Client: What chemical problem does this site on the DUF6318 domain-containing protein from Nocardioides pose?

Consultant: Its strands mix greasy side chains with hydroxyls and charges, so a binder must cover nonpolar surface without stranding polar groups. All structures and outcomes here are computed, not measured.

Client: The target is: MVVRRWVAAALCLPLLALSACSDDEPNAKDEPSPSVTMPSSSTSPSESTTPVPITAPTMPAAAEGSGDKAAQAFARYWVAMVNYAQETGDTEPLKALHSEKCTPCSSGVEAVDEGYANGKSMVGGQYKITSLKAVDTDQPSVRMIGLVVHATRQKKLDRQGRVLSSTPPGYRGFRLYLRKYSGEWAVGWLEVNGG

The starting nanobody, numbered sequentially like the target, is: EVQLVESGGGLVQPGGSLRLSCAASGFTFDDALMSWVRQAPGKGLEWVSYIFGYIDLINYADSVKGRFTISRDNSKNTLYLQMNSLRAEDTASYYCARSNGERPGEVVWGQGTLVTVSS

Backbone model:
């Protein structure tokens, strides 16, 4: 009848330094950093005294037709859904906008899922559309929407809220190939600029 | 190997004009999101303009709208910046940049070309 206890020294240690291209303080004046000052609409903050629950965007009535204006409205809705998924980690509504055959779409969803796996999270990375244009294709059933967004800085955080990585703000270009499946718009294919 | 080479900088009086060129190689130029970025002496980088190829979506910083024009010639793999009505505050090194849409933090830069606007 003797009580033994052991002290577990849990040493939960970081994490290697950030990877990739996160160090942008070179003191060098001859090497421009991609984290430059861009005209951006704020990433910030609203002063709210009462938290408002974040809910998935709903499809706007403007997207219900079948012409270029409806396709453009759906593209804006898709960007709002990307922002929702990145902010919350809830990727199911975004997946519902994609054809199952859209491999680039699935890769984007998987990146968000990984950002939230194992207690991780993401902040920032919000898209604001800066240009949008419908472009004819050789296939009347397919609308191509070209768009450019500004993405705010994105940080990936570990379970304790420490920064694992940081992606500077920047512009991204997309070509969305939209078509209707059983009367509903979906992204059939996605191209990201610059390979 | 991706390469970007800027040219056309120089000394110009206020109200003057210059045209910058950026010769590109090593990637599919027609599809790219290309940008001009500048850095004034002792200051940070400032985005100036982009053009998204194939569909030619174009935008400008407010500080240059109406004075600067971005364009491209796909047959020469060349990006241009026409700069008119130049002001002293346009003095900077001008860089052409290719944004990587899959990794926005991975930007390829040229060496820059210096524009000096002075009497």
């Amino acid at each position: 009848m003797v009580v033994r206890r052991w002290v577990a020294a849990a040493l939960c240690l970081p994490l290697l330094a950030l990877s990739a291209c996160s160090d942008d303080e070179p003191n060098a004046k001859d090497e421009p950093s991609p984290s430059v000052t861009m005209p951006s609409s704020s990433t910030s903050p609203s002063e709210s005294t009462t938290p408002v629950p974040i809910t998935a965007p709903t499809m706007p009535a403007a997207a219900e037709g079948s012409g270029d204006k409806a396709a453009q409205a759906f593209a804006r809705y898709w960007v709002a859904m990307v922002n929702y998924a990145q902010e919350t980690g809830d990727t199911e509504p975004l997946k519902a906008l994609h054809s199952e055959k859209c491999t680039p779409c699935s890769s984007g969803v998987e990146a968000v899922d990984e950002g939230y796996a194992n207690g991780k999270s993401m902040v920032g990375g919000q898209y604001k559309i800066t240009s949008l244009k419908a472009v004819d294709t050789d296939q009347p059933s397919v609308r191509m929407i070209g768009l450019v967004v500004h993405a705010t800085r994105q940080k990936k955080l570990d379970r304790q809220g420490r920064v694992l990585s940081s992606t500077p703000p920047g512009y991204r270009g997309f070509r969305l190939y939209l078509r209707k499946y059983s009367g509903e718009w979906a992204v059939g294919w996605l191209e990201v600029n610059g390979g | 190997e991706v390469q970007l080479v800027e040219s056309g900088g120089g000394l110009v009086q206020p109200g003057g004009s210059l045209r910058l060129s950026c010769a590109a190689s090593g990637f599919t130029f027609d599809d790219a999101l290309m940008s001009w970025v500048r850095q004034a002496p002792g200051k940070g980088l400032e985005w100036v303009s982009y053009i998204f190829g194939y569909i030619d979506l174009i935008n400008y910083a407010d500080s240059v709208k109406g004075r600067f024009t971005i364009s491209r010639d796909n047959s020469k793999n060349t990006l241009y910046l026409q700069m008119n009505s130049l002001r002293a505050e346009d003095t900077a090194s001008y860089y052409c940049a290719r944004s990587n849409g899959e990794r926005p933090g991975e930007v390829v830069w040229g060496q820059g070309t210096l524009v000096t606007v002075s009497s």

Each round edits the template, the best design so far. First, how do tyrosine 54 to aspartate and glutamate 106 to glutamine affect the favourability of binding?

Consultant: It is predicted to go up, so both enter the template. In CDR2, Tyr54 rests against the target's Arg175, which aspartate only grazes. Position 106 in CDR3 has no lasting contact either way. The pose shifts, costing the binder's Asp31 its salt bridge to Arg175 and its Gly101 a backbone hydrogen bond to the target's Arg172. These contacts don't explain the gain.

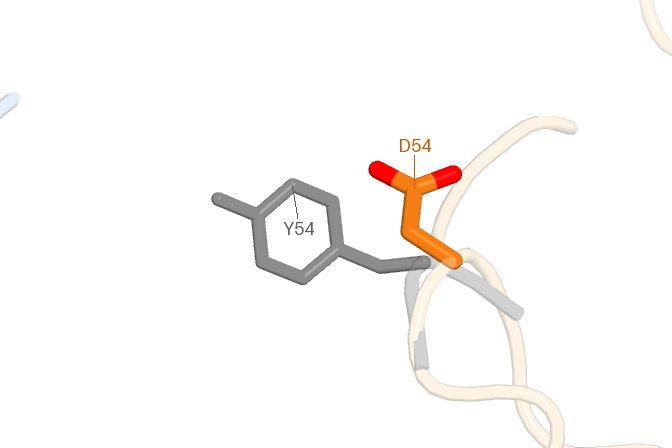
Tyrosine 54 to aspartate, with the old binder laid onto the new pose and no target residue near enough to draw; close-ups show old side chains gray, new ones orange and target residues blue. Here and below, any dashes link polar atoms that lie close in one sampled model; the text goes by what most predictions agree on, which may be fewer bonds.

Client: Does binding rise after tyrosine 50 to threonine and glycine 101 to methionine?

Consultant: No, predicted binding falls sharply, with no reliable pose. CDR2's Tyr50 hydrogen-bonds to the target's Thr130 and Ser131 and lies against Val148 and Tyr171; Gly101 in CDR3 just brushes the target's Gly194. Threonine may be too short, though methionine could contribute.

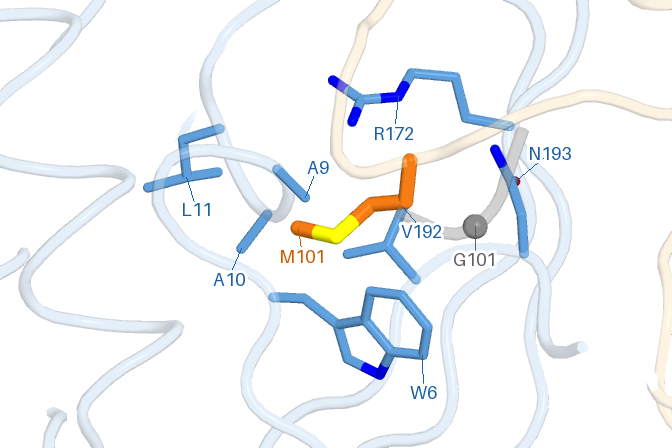
Glycine 101 to methionine, laid onto the earlier pose, near target Arg172, Val192 and Asn193.

Client: Do leucine 33 to valine and isoleucine 58 to valine weaken or strengthen the grip?

Consultant: They greatly weaken the predicted grip, leaving placement uncertain. CDR1's Leu33 nestles against the target's Val148, Tyr171 and Arg172, with a backbone bond to Asn193, while CDR2's Ile58 hardly meets the target's Ser131. Lost reach at 33 is plausible but unproven.

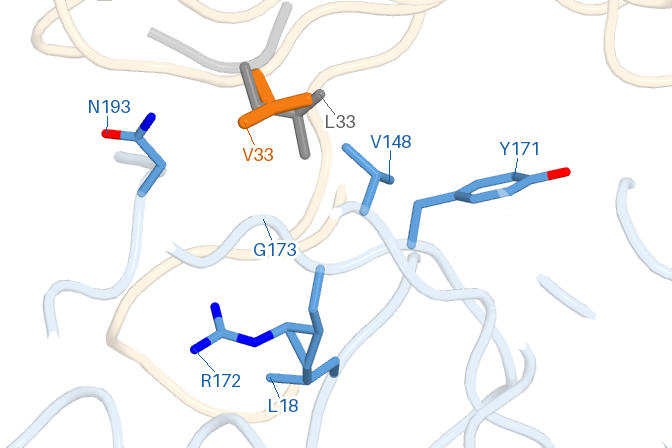
Leucine 33 to valine, with target Val148, Tyr171, Arg172 and Asn193.

Client: Would leucine 33 to serine and glycine 53 to proline be a step backward?

Consultant: Yes, modelled binding worsens greatly, without a dependable pose. Serine gives up leucine's greasy bulk, and proline constrains CDR2 where Gly53 skims the target's Arg175. Either could be responsible.

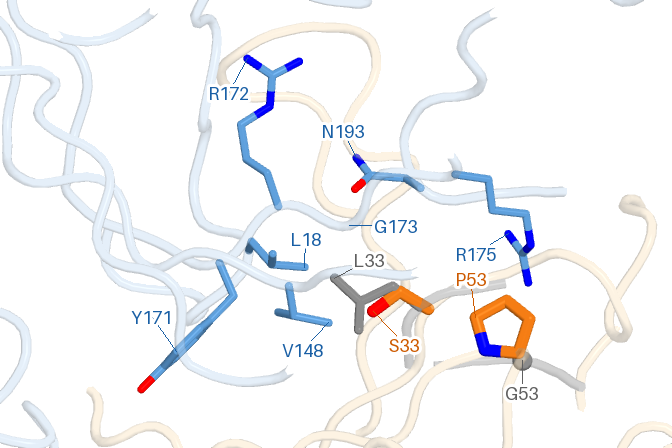
Leucine 33 to serine and glycine 53 to proline, laid onto the earlier pose, near target Val148, Tyr171 and Arg175.

Client: Is the variant with tyrosine 50 to phenylalanine and alanine 97 to valine a stronger binder?

Consultant: No, it is predicted to be far weaker and finds no convincing pose. Phenylalanine lacks the hydroxyl that bonds to the target's Thr130 and Ser131. Ala97 in CDR3 only grazes the target's Leu18, but its edit may also matter.

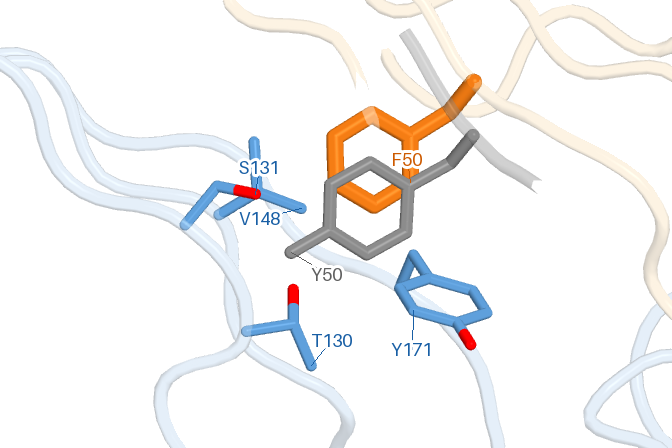
Tyrosine 50 to phenylalanine, with target Thr130, Ser131, Val148 and Tyr171.

Client: How does leucine 57 to tryptophan affect binding?

Consultant: Predicted binding drops steeply, and no pose is trustworthy. CDR2's Leu57 fits across two target strands, Ser131 to Lys133 and Gly146 to Val148. Tryptophan is probably too bulky there.

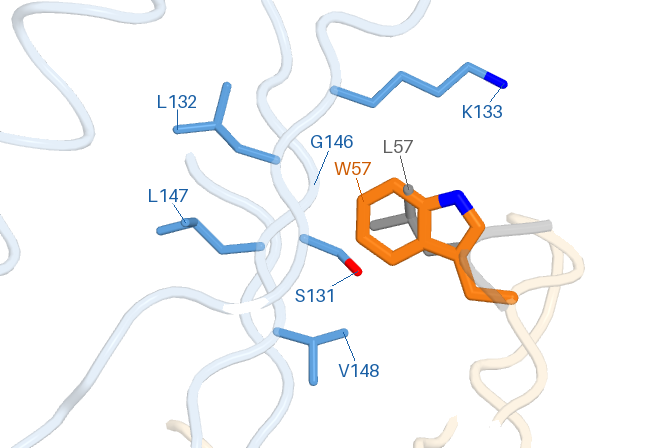
Leucine 57 to tryptophan, with target Ser131 to Lys133 and Gly146 to Val148.

Client: Does binding rise after phenylalanine 52 to threonine and glycine 105 to isoleucine?

Consultant: No, it is expected to fall a long way, with the pose unresolved. CDR2's Phe52 covers the target's Val148, Gly173, Phe174, Arg175 and Asn193, a span threonine can hardly fill. CDR3's Gly105 merely brushes the target's Leu16, yet isoleucine cannot be cleared.

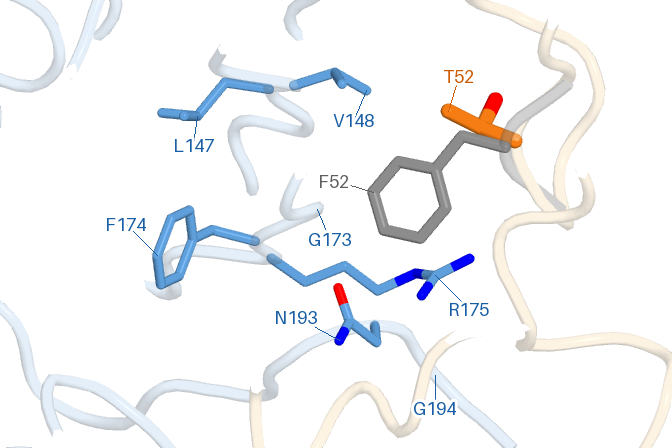
Phenylalanine 52 to threonine, laid onto the earlier pose, near target Val148, Phe174 and Arg175.

Client: Does glycine 105 to glutamate weaken or strengthen the grip?

Consultant: Neither, the predicted grip is essentially unchanged, and the template keeps glycine. The pose shifts and the faint touch on the target's Leu16 disappears, with glutamate finding no regular partner.

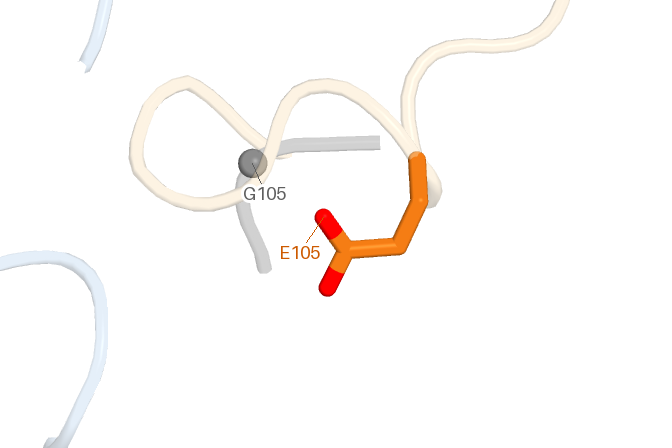
Glycine 105 to glutamate, with the old binder laid onto the new pose and no target residue near enough to draw.

Client: Would alanine 32 to leucine and glycine 105 to tryptophan be a step backward?

Consultant: Yes, computed binding worsens greatly. CDR1's Ala32 skims the target's Asn193 to Gly195; leucine presses on Gly194 in a shifted pose, while tryptophan makes no lasting contact. The contacts leave the drop unexplained.

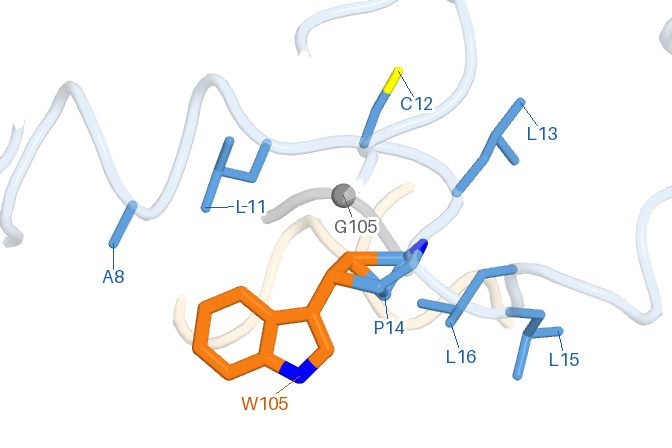
Glycine 105 to tryptophan, near target Leu11 to Leu16.

Client: Is the serine 99 to histidine variant a stronger binder?

Consultant: Yes, it is predicted to be stronger and becomes the template. CDR3's Ser99 scarcely reaches the target's Leu18 and Asn193. Histidine lies against the target's Tyr171, and its backbone bonds to Asn193. As the pose shifts, the binder's Gly101 regains its bond to Arg172, although Asp31 loses a backbone bond to Arg175. The new ring contact likely helps.

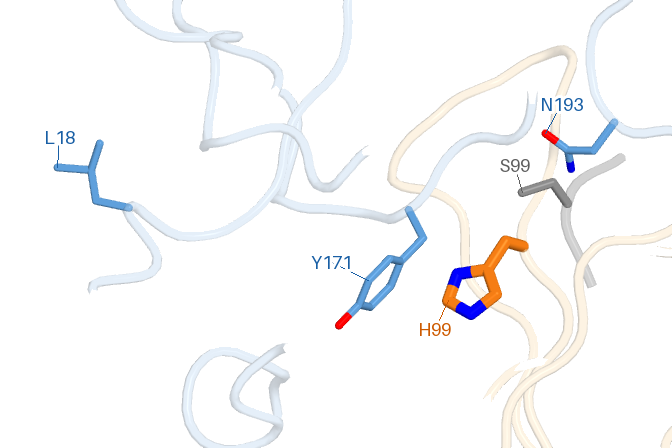
Serine 99 to histidine, with target Leu18, Tyr171 and Asn193.

Client: How do phenylalanine 52 to tryptophan and glutamate 102 to glutamine affect binding?

Consultant: Predicted binding goes down. Tryptophan keeps phenylalanine's partners, and glutamine in CDR3 reaches the target's Val192, which glutamate does not hold. But the pose moves, separating the binder's Leu57 from target Leu132 and breaking the bond from binder Arg98 to target Gly195. The larger ring may displace its neighbours.

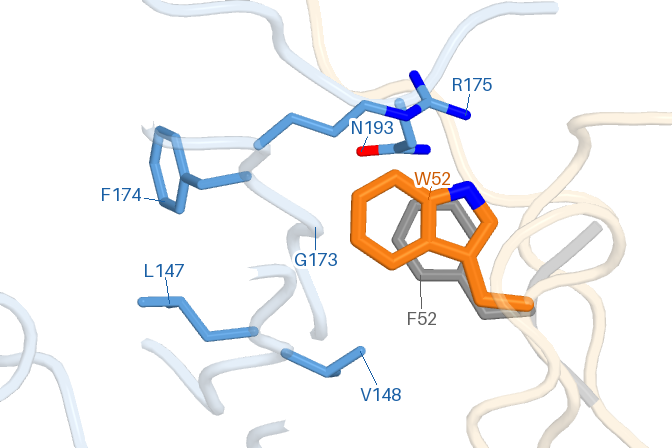
Phenylalanine 52 to tryptophan, with target Val148, Phe174, Arg175 and Asn193.

Client: Does binding rise after tyrosine 50 to tryptophan?

Consultant: No, modelled binding falls sharply. Tryptophan retains only the target's Tyr171, losing Val148 and the hydrogen bonds to Thr130 and Ser131. An aromatic ring alone seems insufficient.

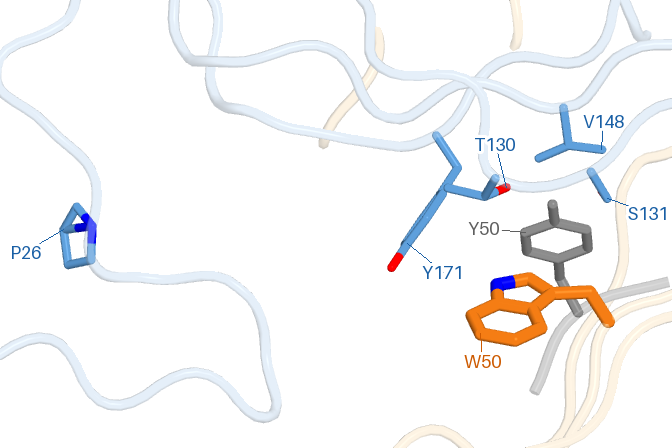
Tyrosine 50 to tryptophan, with target Thr130, Ser131, Val148 and Tyr171.

Client: Does tyrosine 50 to phenylalanine, by itself, weaken or strengthen the grip?

Consultant: It greatly weakens the predicted grip. The ring shifts to touch the target's Met38, Ser131 and Val148, leaving Tyr171 and forming no hydrogen bonds. Only the hydroxyl is removed, which suggests it anchors the pose.

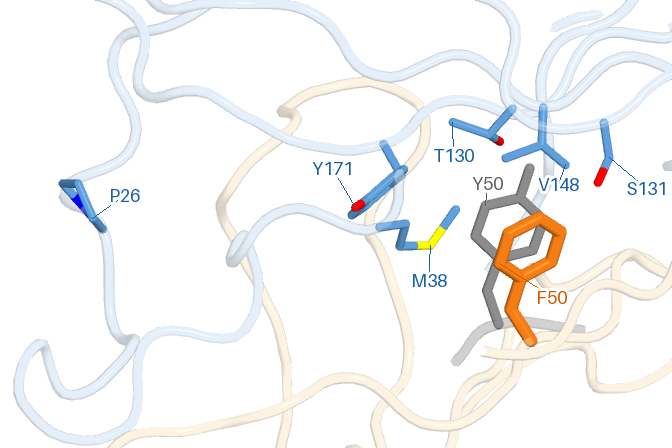
Tyrosine 50 to phenylalanine, with target Met38, Thr130, Ser131, Val148 and Tyr171.

Client: Would leucine 57 to phenylalanine and histidine 99 to aspartate be a step backward?

Consultant: Yes, predicted binding worsens. Phenylalanine keeps leucine's partners, and aspartate keeps the backbone bond to the target's Asn193 but loses Tyr171. The binder's Leu33, Tyr50 and Ile55 also shed contacts, though its Asp31 recovers the target's Arg175. Either edit could be responsible.

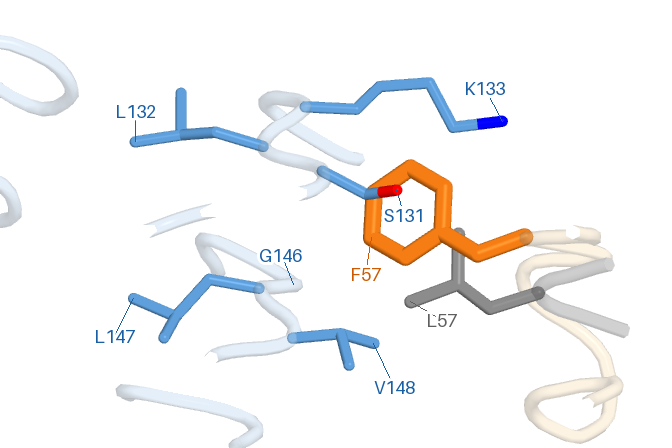
Leucine 57 to phenylalanine, with target Ser131 to Lys133 and Gly146 to Val148.

Client: Is the variant with leucine 57 to aspartate and asparagine 59 to glycine a stronger binder?

Consultant: No, it is expected to be far weaker, with no credible pose. Aspartate brings charge to leucine's largely nonpolar seat, and glycine removes the CDR2 side chain that bonds to the target's Thr130 backbone. Both may hurt.

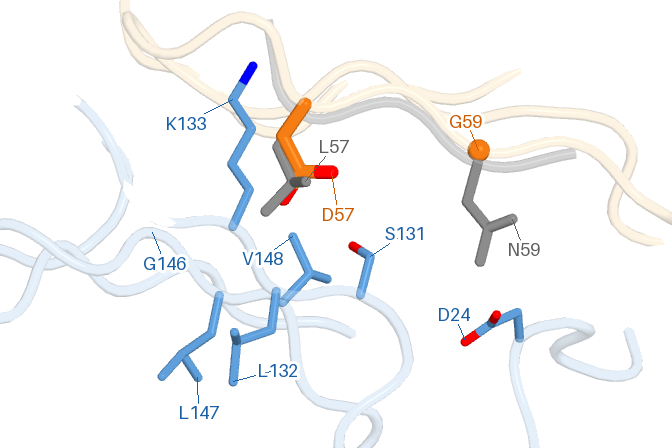
Leucine 57 to aspartate and asparagine 59 to glycine, laid onto the earlier pose, near target Ser131, Lys133 and Val148.

Client: How do glycine 101 to serine and valine 107 to threonine affect binding?

Consultant: Predicted binding goes up, and both are kept. Glycine offers a backbone bond to the target's Arg172. Serine instead sits against Arg172 and Asn193, hydrogen-bonding to the backbones of Gly173 and Asn193. The binder's Asp31 gains backbone bonds, while Arg98 and His99 lose bonds. Position 107 in CDR3 has no lasting contact either way, so serine is the likelier contributor, though it is not tested alone.

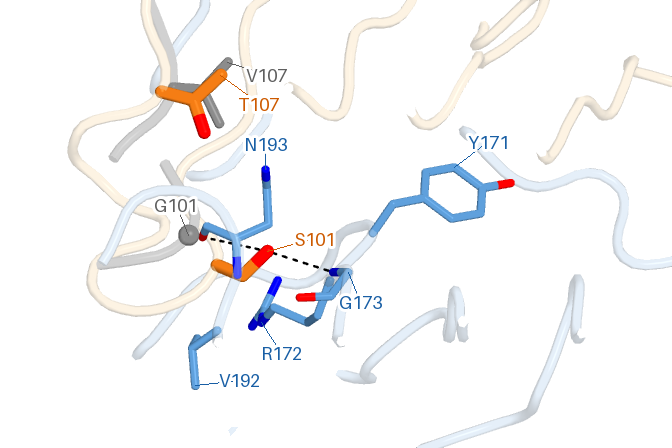
Glycine 101 to serine, with the old binder laid onto the new pose, near target Arg172, Gly173 and Asn193.

Client: Which design is best overall?

Consultant: That last template, predicted to bind far better than the start, with a confidently modelled interface. It carries Asp54, His99, Ser101, Gln106 and Thr107.

Its sequence is: EVQLVESGGGLVQPGGSLRLSCAASGFTFDDALMSWVRQAPGKGLEWVSYIFGDIDLINYADSVKGRFTISRDNSKNTLYLQMNSLRAEDTASYYCARHNSERPGQTVWGQGTLVTVSS

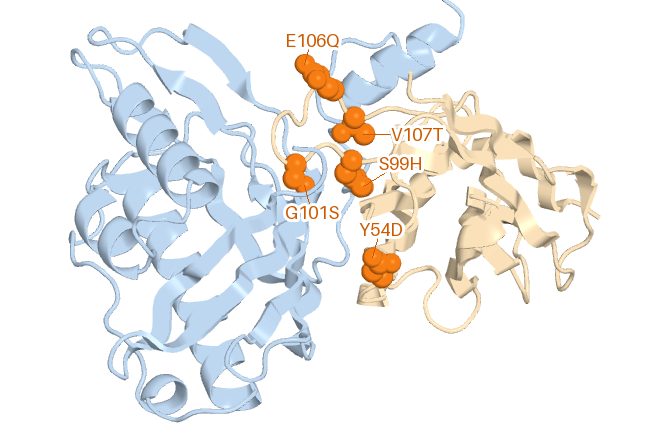
The final complex, with the target pale blue, the binder pale orange and side chains differing from the start as orange spheres.

Client: What does this target want from a binder?

Consultant: The predictions favor nonpolar cover around the target's Val148 and Tyr171, bordered by hydrogen bonds. On the binder, that means tyrosine at 50 for its hydroxyl, leucine at 57 across the strands, and histidine at 99 against Tyr171. Evidence from paired edits also favors leucine at 33, phenylalanine at 52, asparagine at 59 and a small hydroxyl side chain at 101 for the target's exposed backbone. Avoid replacing Tyr50 or putting tryptophan at 57, and be wary of shrinking 33, resizing 52 or adding charge at 57.